Seventeen questions about a nanobody and a thermonuclease family protein

Target, a thermonuclease family protein from Brachyspira (possibly one domain of it): MDGDTISYNNNLYRFIGIDAPELEQVYGKEARDYVSNLIKNSDKVSMLVSSYDIFDRILCHVLIDDVPLAYYMIEEKLAKETVLKYGDNGFSEIASNIVYLSKFQGRRKFTDPARYRRENR
Binder, the starting nanobody: QVQLVESGGGLVRPGGSLRLSCAASGSLSNFRNTGWYRQAPGKQRELVARIIPGGLLNYADSVKGRFTISRDNAKNAVYLQMNSLKPEDTAVYYCNAIDRRRITVKYWGQGTQVTVSS

The predicted pose of the binder on its target:
């Protein structure tokens, strides 16, 4: 599990609309721990499923007490938004809010996770 | 130590209005979420309205269009304007806030009774 994926009942879930630092990146463990704490300390966790990616991960929004987890991740600067590149995945209101919240962020504190993956594999 | 104190509850006829206030003992900027929940006798506590990241608003479907949540940062207060009240809105209303830095820490008020009856 890292800042934009979870494992549950032998399924891998990938959070849509955001990209979190890899575990070995600066802030990677912080992003993972923040996601874990949001889930652990919620009264209700649910999912809005979009589709599967080429790795058979379930593409979804996770809702923490009915609030998209992505909103918290963007507000805390623990993920970058990916909506402008990849679209809304069928959830236009959530996607618009992710973009809105990202406009009030400063610069990211970590290398773009996609770039990091290329440079370190 | 943070305290939340609700006020503004009472008895009102169907179709009437009430405004609930929640006074916080500290700055509202210390919270990531602030909002209102309610609990009717024999039922679970349910979300009514809340302010979430970025000042975004989140309402229960049953109150959309009738209730409005707002905040006044200068007064460290959160408000719930309740219009077009119905008997099914009868409940104890609780103010809630979640600490921004200590995400495991949630604060609850003691509640204020709202009764909608003929």
């Amino acid at each position: 599990m890292d800042g934009d994926t979870i494992s549950y009942n032998n399924n891998l879930y990938r959070f849509i609309g955001i990209d979190a630092p890899e575990l070995e990146q600066v802030y990677g463990k912080e992003a993972r721990d923040y996601v874990s704490n949001l889930i652990k300390n919620s009264d209700k966790v649910s999912m809005l499923v979009s589709s599967y990616d080429i790795f058979d991960r379930i593409l979804c929004h996770v809702l923490i007490d009915d609030v998209p987890l992505a909103y918290y991740m963007i507000e805390e600067k623990l993920a970058k938004e990916t909506v402008l590149k990849y679209g809304d995945n069928g959830f236009s209101e959530i996607a618009s809010n992710i973009v809105y919240l990202s406009k009030f962020q400063g610069r990211r504190k970590f290398t773009d996770p996609a770039r990091y993956r290329r440079e370190n594999r | 130590q943070v305290q939340l104190v609700e006020s503004g509850g009472g008895l009102v006829r169907p179709g009437g209005s009430l405004r609930l206030s929640c006074a916080a003992s500290g700055s509202l900027s210390n919270f990531r979420n602030t909002g209102w929940y309610r609990q009717a006798p024999g039922k679970q506590r349910e979300l009514v309205a809340r302010i979430i990241p970025g000042g975004l608003l989140n309402y229960a479907d049953s109150v959309k269009g009738r209730f409005t949540i707002s905040r006044d940062n200068a007064k460290n207060a959160v408000y719930l304007q309740m219009n077009s009240l119905k008997p099914e809105d009868t409940a104890v209303y609780y103010c809630n806030a979640i600490d921004r830095r200590r995400i495991t820490v949630k604060y609850w008020g003691q509640g204020t009774q709202v009764t909608v009856s003929s």

Residues are numbered sequentially along each chain as shown. Structures and outcomes alike are computed, not measured: they are a model's predictions of binding, judged from how it scores the interface.

Where does the binder sit? The target offers a mostly helical surface: Tyr34, Asn37, Leu38, Asn41, Tyr71, Tyr72, Glu75, Glu76, Asn97, Tyr100 and Leu101, bordered by loop residues Ser42, Asp43, Asp65, Asp66 and Val67. It mixes aromatic and greasy patches with many acids. In the starting model, the binder's CDR1 brings Arg32 to Tyr34, Tyr72 and Glu76, and Asn33 to Tyr72. Its CDR2 lays Ile52, Pro53 and Leu56 against the tyrosines and their neighbors, while Arg50 reaches Asp65 and Gly54 reaches Glu75. From CDR3, Arg100 pairs with Glu75, Ile103 covers Tyr34, Asn37 and Leu38, and Thr104 and Lys106 meet Asn41.

What happens if a CDR2 glycine gains a branched side chain, as in Gly54Val? The predicted effect is negative, and the starting design remains the running best. Gly54 has no side chain; its backbone hydrogen-bonds with the target's Glu75. With valine the model settles on no reliable placement, so the new contacts can't be read. Perhaps valine adds bulk without reaching any partner that repays it.

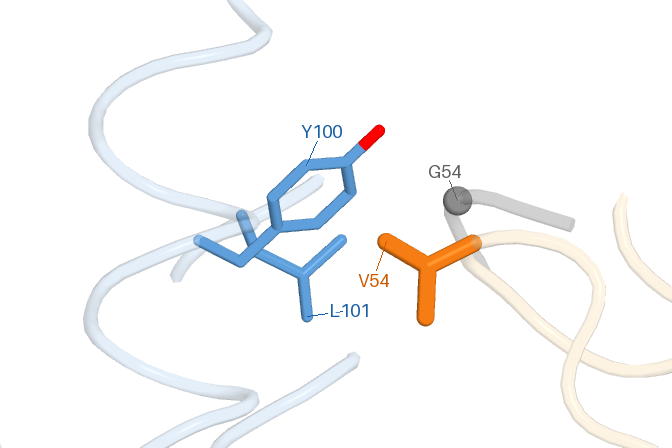
Close-up of Gly54Val, with the old side chain in gray, the new one in orange and the target's Tyr100 and Leu101 in blue. Only one of the repeated predictions is pictured each time, with dashes for its possible hydrogen bonds; some don't hold up in repeat predictions, and the text doesn't count them.

And if the same glycine becomes a long, charged residue, Gly54Lys? This variant is predicted to be harmless, ranking level with the running best, which stays in place. The backbone at 54 now bonds with Tyr100 instead of Glu75, and the lysine side chain lies against Leu101 and Phe104. Elsewhere, Pro53 loses Tyr71 and Tyr72, while Arg32 gains a salt bridge with Glu75. Lysine's length may let it find contacts of its own, offsetting what is lost.

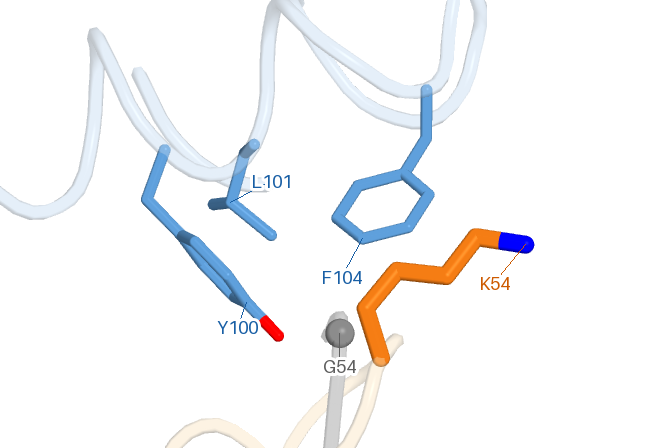
Close-up of Gly54Lys, with the target's Tyr100, Leu101 and Phe104.

What does an acid do in the middle of CDR2, with Ile52Glu? It ranks worse, and the running best is unchanged. Ile52 rests on the target's Val67 and Tyr71, a contact between largely nonpolar surfaces. No trustworthy pose emerges for the glutamate. A negative charge probably suits this spot poorly, since it replaces a greasy side chain and Asp65 and Asp66 are close to Val67 in the chain.

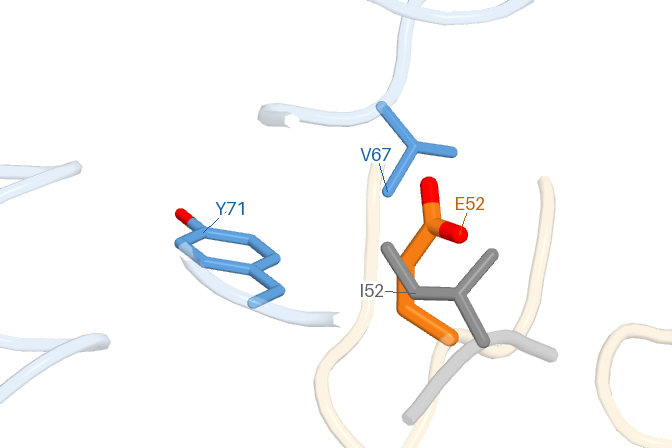
Close-up of Ile52Glu, with the target's Val67 and Tyr71.

Does the neighboring proline matter for its shape, or just for its greasy surface? Pro53Val asks. The prediction shows no real change, so the variant isn't carried forward. Pro53 sits against Tyr71, Tyr72 and Glu75; Val53 keeps all three and adds Leu101. Arg32 also gains a salt bridge with Glu75, but Ile103 lets go of Tyr34 and Lys106 loses its bond to Asn41's backbone. Valine is likely nonpolar enough to stand in for proline here.

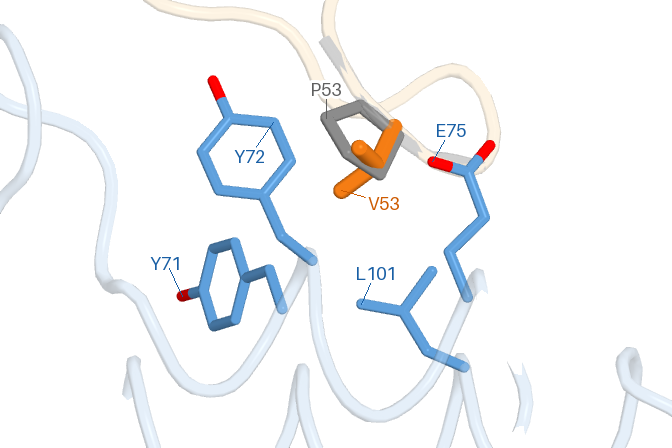
Close-up of Pro53Val, with the target's Tyr71, Tyr72, Glu75 and Leu101.

How much does one carbon count near the end of CDR2, in Leu56Val? The variant brings a predicted loss, and the running best holds. Leu56 packs against the target's Tyr71, Asn97 and Tyr100. The model is unsure where valine goes, so its contacts are unknown. Being shorter, valine may fill the space between these residues less well.

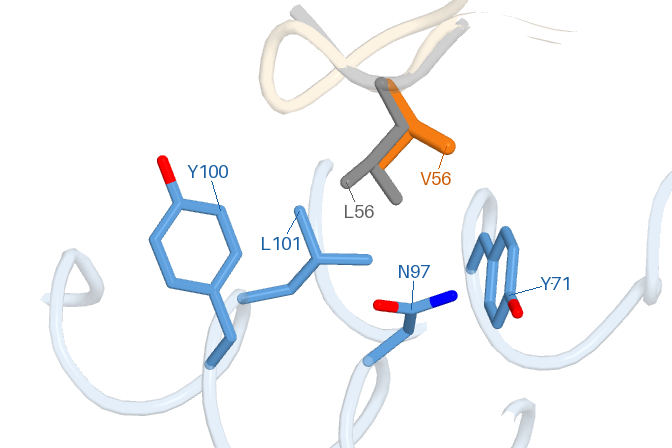
Close-up of Leu56Val, laid onto the earlier design's pose, with the target's Tyr71, Asn97, Tyr100 and Leu101.

What if two arginines lose their charge together, through Arg32Gln in CDR1 and Arg50Val in CDR2? The pair ranks about even with the running best and is set aside. Gln32 still hydrogen-bonds with Tyr34 and Glu76 and still lies on Tyr72, though the salt bridge to Glu76 is gone. Val50 gives up Arg50's bond to the backbone of Asp65 and only grazes Val67. The binder's Tyr37 now bonds to that same backbone, and Arg45 pairs with Asp43. These replacements may balance the losses, but the two mutations can't be judged separately.

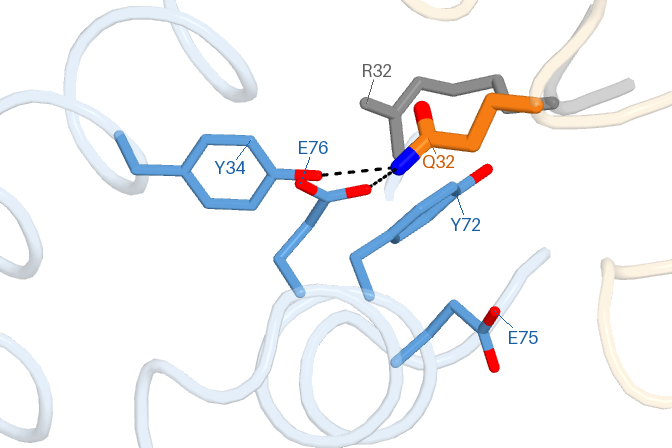
Close-up of Arg32Gln, with the target's Tyr34, Tyr72, Glu75 and Glu76.

Next, two conservative-looking swaps in CDR2: what do Arg50Lys and Leu56Phe do together? The predicted effect is negative, and the running best stays. Before, Arg50 held the backbone of Asp65, and Leu56 lay on Tyr71, Asn97 and Tyr100. Afterward neither new residue has a dependable position. Phenylalanine is bulkier than leucine and may fit its pocket of neighbors less easily, but this pair alone can't say which mutation does the harm.

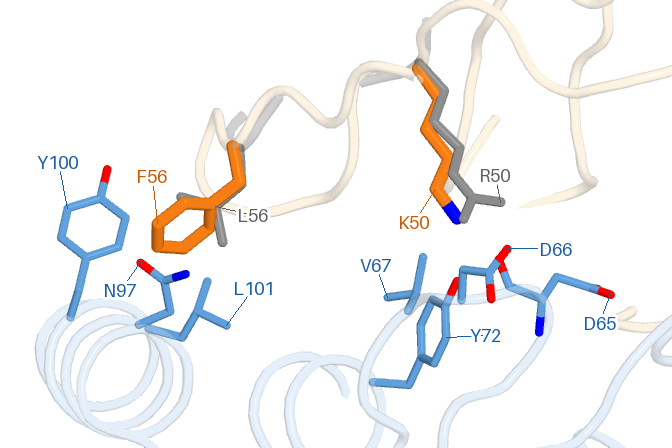
Close-up of Leu56Phe and Arg50Lys, laid onto the earlier design's pose, with the target's Asp65, Asp66, Val67, Tyr72, Asn97, Tyr100 and Leu101.

Could a positive charge at position 56 make use of the acidic surroundings, as Leu56Lys proposes? The variant is predicted to be harmful, and the running best stands. Leu56's contacts with Tyr71, Asn97 and Tyr100 are replaced by nothing the model can place with confidence. A likely cost is burying a charged group where a greasy one had rested on aromatic rings.

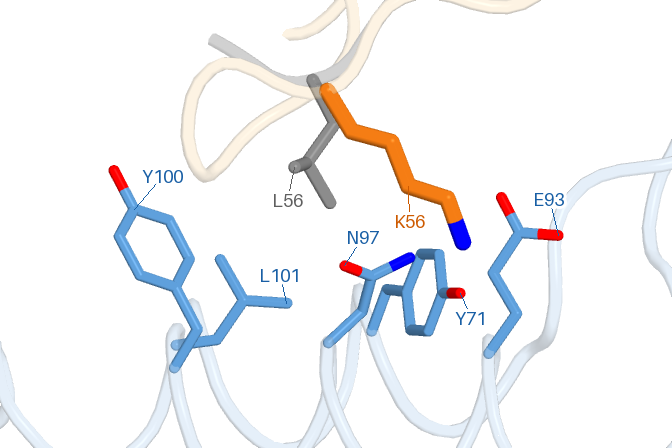
Close-up of Leu56Lys, laid onto the earlier design's pose, with the target's Tyr71, Glu93, Asn97, Tyr100 and Leu101.

Back at position 54, what does the smallest possible side chain do, in Gly54Ala? It ranks worse, leaving the running best as it was. The glycine's backbone bond to Glu75 is no longer seen in any reliable pose. Bulk alone can't be the rule, because the much larger lysine is tolerated; alanine, like valine, may simply be too short to earn new contacts.

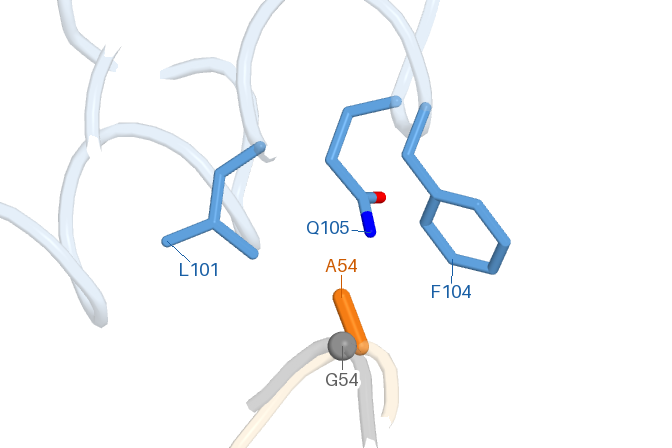
Close-up of Gly54Ala, with the target's Leu101, Phe104 and Gln105.

What changes in CDR3 when a greasy side chain is merely reshaped, by Ile103Leu? There is a predicted gain, and this variant becomes the running best. Ile103 touches Tyr34, Asn37 and Leu38; Leu103 keeps only Leu38. Arg32 gains a salt bridge with Glu75, yet the same gain accompanies two neutral variants, so it hardly settles the matter. The contacts leave this improvement largely unexplained.

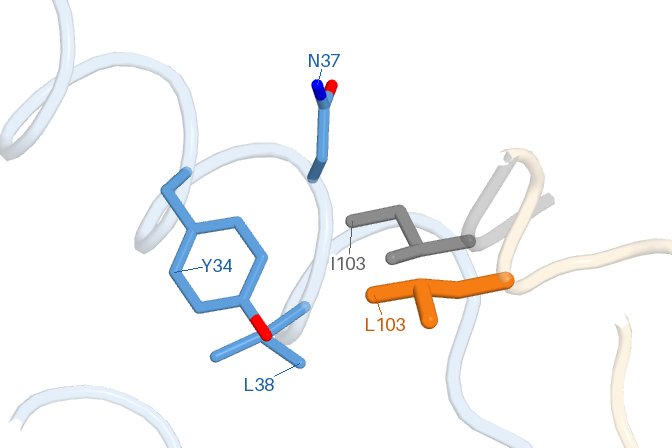
Close-up of Ile103Leu, with the target's Tyr34, Asn37 and Leu38.

What does Arg50Lys do by itself, on this new background? The predicted loss is large, and the running best is kept. Arg50's side chain bonds to the backbone of Asp65, and with lysine no firm pose replaces it. Positive charge alone evidently isn't enough. Nor is losing the arginine always costly, since valine is tolerated alongside Gln32, so the contacts don't fully explain the result.

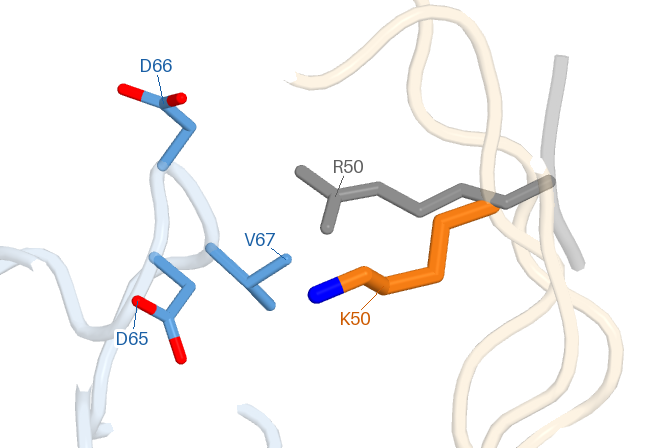
Close-up of Arg50Lys, with the target's Asp65, Asp66 and Val67.

Can a large aromatic ring in CDR2 work with a lysine in CDR3, in Leu56Trp plus Arg100Lys? Together they rank far worse, and the running best remains. Leu56 had been packing on Tyr71, Asn97 and Tyr100, while Arg100 formed salt bridges with Glu75 and Glu76. Neither replacement is placed convincingly. Tryptophan's size may be a problem, but the blame can't be divided between the two.

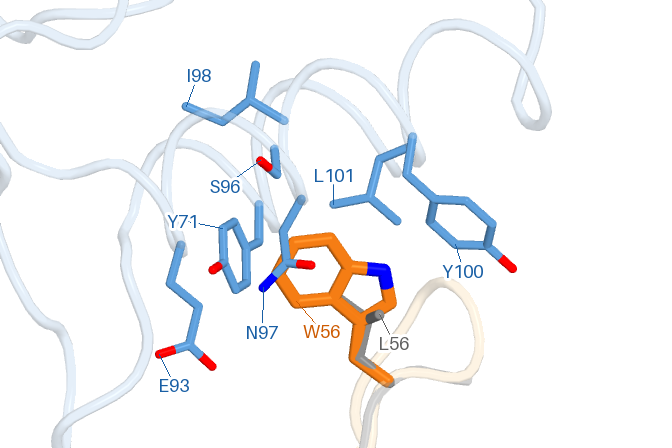
Close-up of Leu56Trp, laid onto the earlier design's pose, with the target's Tyr71, Glu93, Ser96, Asn97, Ile98, Tyr100 and Leu101.

Suppose the bulk moves to position 53 and a small polar residue takes 56, with Pro53Trp and Leu56Ser. Does the exchange pay? The pair is predicted to be strongly harmful and isn't carried forward. Pro53 had covered Tyr71, Tyr72 and Glu75, and Leu56 its usual Tyr71, Asn97 and Tyr100; the model can't confidently position either newcomer. Serine probably offers too little greasy surface, though the tryptophan may be equally at fault.

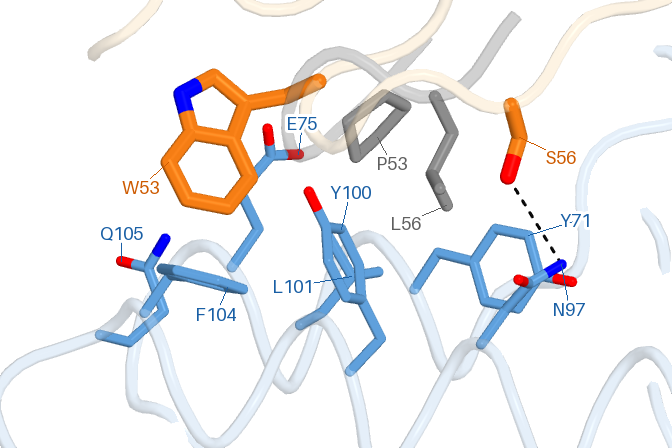
Close-up of Pro53Trp and Leu56Ser, with the target's Tyr71, Glu75, Asn97, Tyr100, Leu101, Phe104 and Gln105.

Is the polar group in CDR1 needed, or will Asn33Ile do? The outcome is a draw, so the running best is unchanged. Asn33 hydrogen-bonds with the target's Tyr72; Ile33 makes only light contact with Tyr72 and Val67. Arg100 loses its salt bridge with Glu75, while Pro53 reaches Val67 and the backbones of Thr104 and Asn41 bond. The new contacts may make up for the lost polar ones.

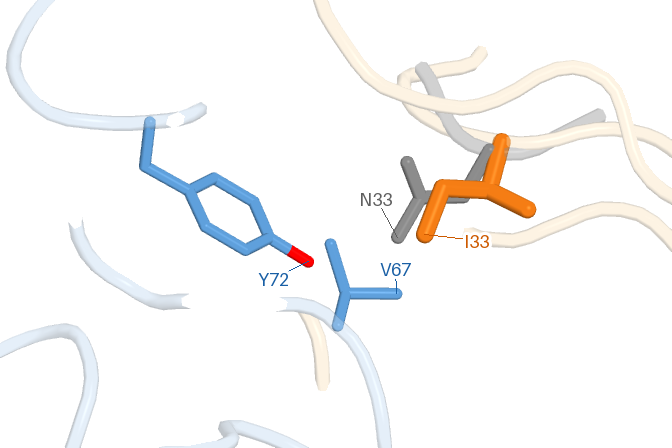
Close-up of Asn33Ile, with the target's Val67 and Tyr72.

What does an amide bring to CDR3, in Thr104Asn? The predicted effect is positive, and the variant becomes the running best. Oddly, Thr104 packs on the target's Asn41, whereas Asn104 meets it only lightly. Nothing in the contacts accounts for the gain.

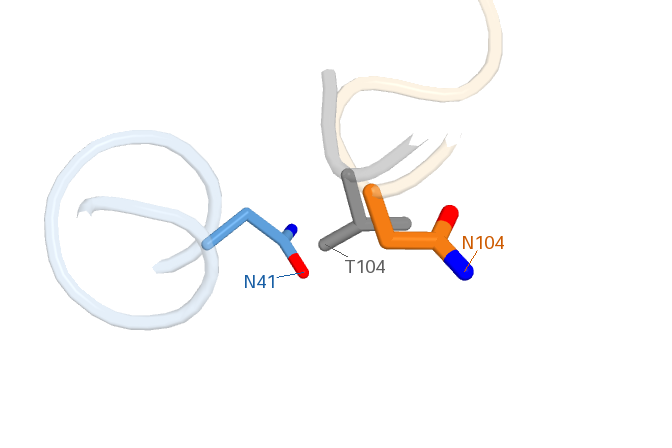
Close-up of Thr104Asn, with the target's Asn41.

What if position 103 returns to its original residue while a neighbor shrinks, through Leu103Ile and Val105Ala? The pair ranks better and is carried forward. Leu103 touches Leu38 and Asn41; Ile103 covers those and also Tyr34 and Asn37. Position 105 has no steady target contact before or after. Arg32 loses Tyr34 and Glu76, and Gly54's backbone turns from Glu75 to Tyr100. The wider contact at 103 may help, but the share due to Ala105 is unknown.

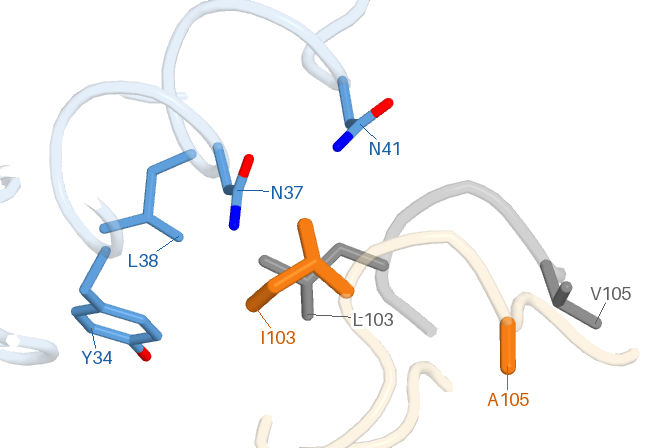
Close-up of Leu103Ile and Val105Ala, with the target's Tyr34, Asn37, Leu38 and Asn41.

Can a CDR3 residue that doesn't steadily touch the target still matter, as Ile98Ala tests? The result is a predicted gain, and the variant becomes the running best. Neither Ile98 nor Ala98 has a lasting target contact, so any influence is presumably indirect. Around it, Gly54's backbone regains Glu75, Asn104 packs on Asn41, and Lys106 trades a salt bridge with Asp43 for one with Asp65.

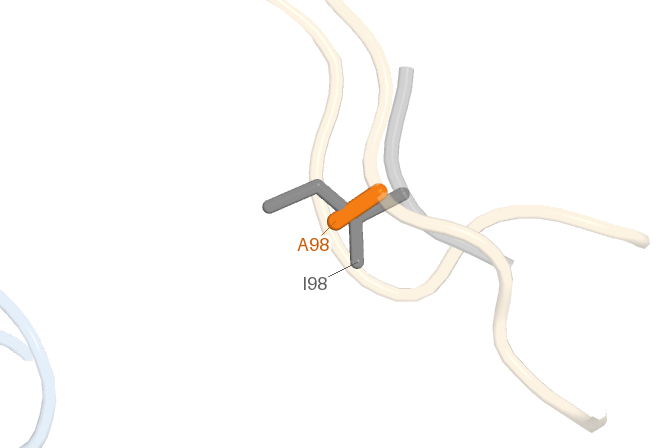
Close-up of Ile98Ala, where no target residue is close enough to be drawn.

Where does this leave the design? The last variant is the overall best, and ranks far better than the start, though the model is only moderately confident in its interface. It differs from the start by Ile98Ala, Thr104Asn and Val105Ala, with Ile103 back in its original form.

Final design: QVQLVESGGGLVRPGGSLRLSCAASGSLSNFRNTGWYRQAPGKQRELVARIIPGGLLNYADSVKGRFTISRDNAKNAVYLQMNSLKPEDTAVYYCNAADRRRINAKYWGQGTQVTVSS

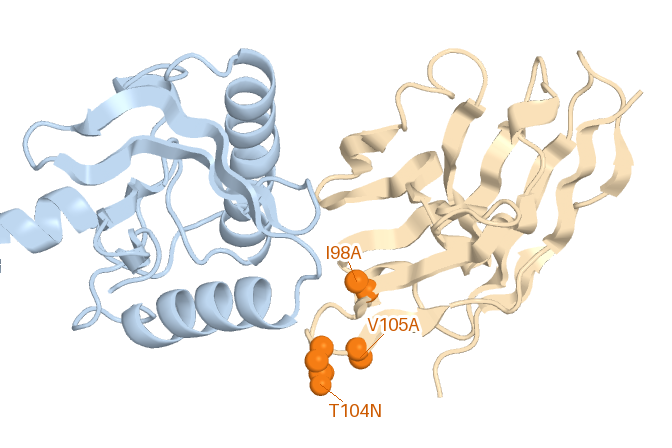
The whole final complex, with the target in pale blue, the binder in pale orange and the side chains that differ from the start as orange spheres.

So what does this target want from a binder? The predictions favor a greasy CDR2 ridge against Tyr71 and its neighbors. Leucine at 56 is the clearest case: valine and lysine each rank worse alone, and phenylalanine, tryptophan and serine do so in pairs. Position 52 favors a nonpolar residue over an acid. Position 53 accepts proline or valine; tryptophan is doubtful, having been tried only alongside Leu56Ser. At 54, glycine is the safe choice, lysine is tolerated, and valine and alanine are best avoided.

Around that ridge, the target's acids suit basic residues, but not interchangeably. Arg50 shouldn't become lysine, though valine passes when paired with Gln32. Arg100 faces Glu75 and Glu76, and its need for arginine in particular remains unsettled. Position 33 can be polar or greasy. In CDR3, isoleucine or leucine at 103 suits Tyr34, Asn37 and Leu38, and asparagine is favored at 104. Alanine is favored at 98, away from the target, and perhaps at 105, where its effect was never separated from that of Ile103. Lys106, never varied, reaches Asn41 and Asp65 and seems worth keeping.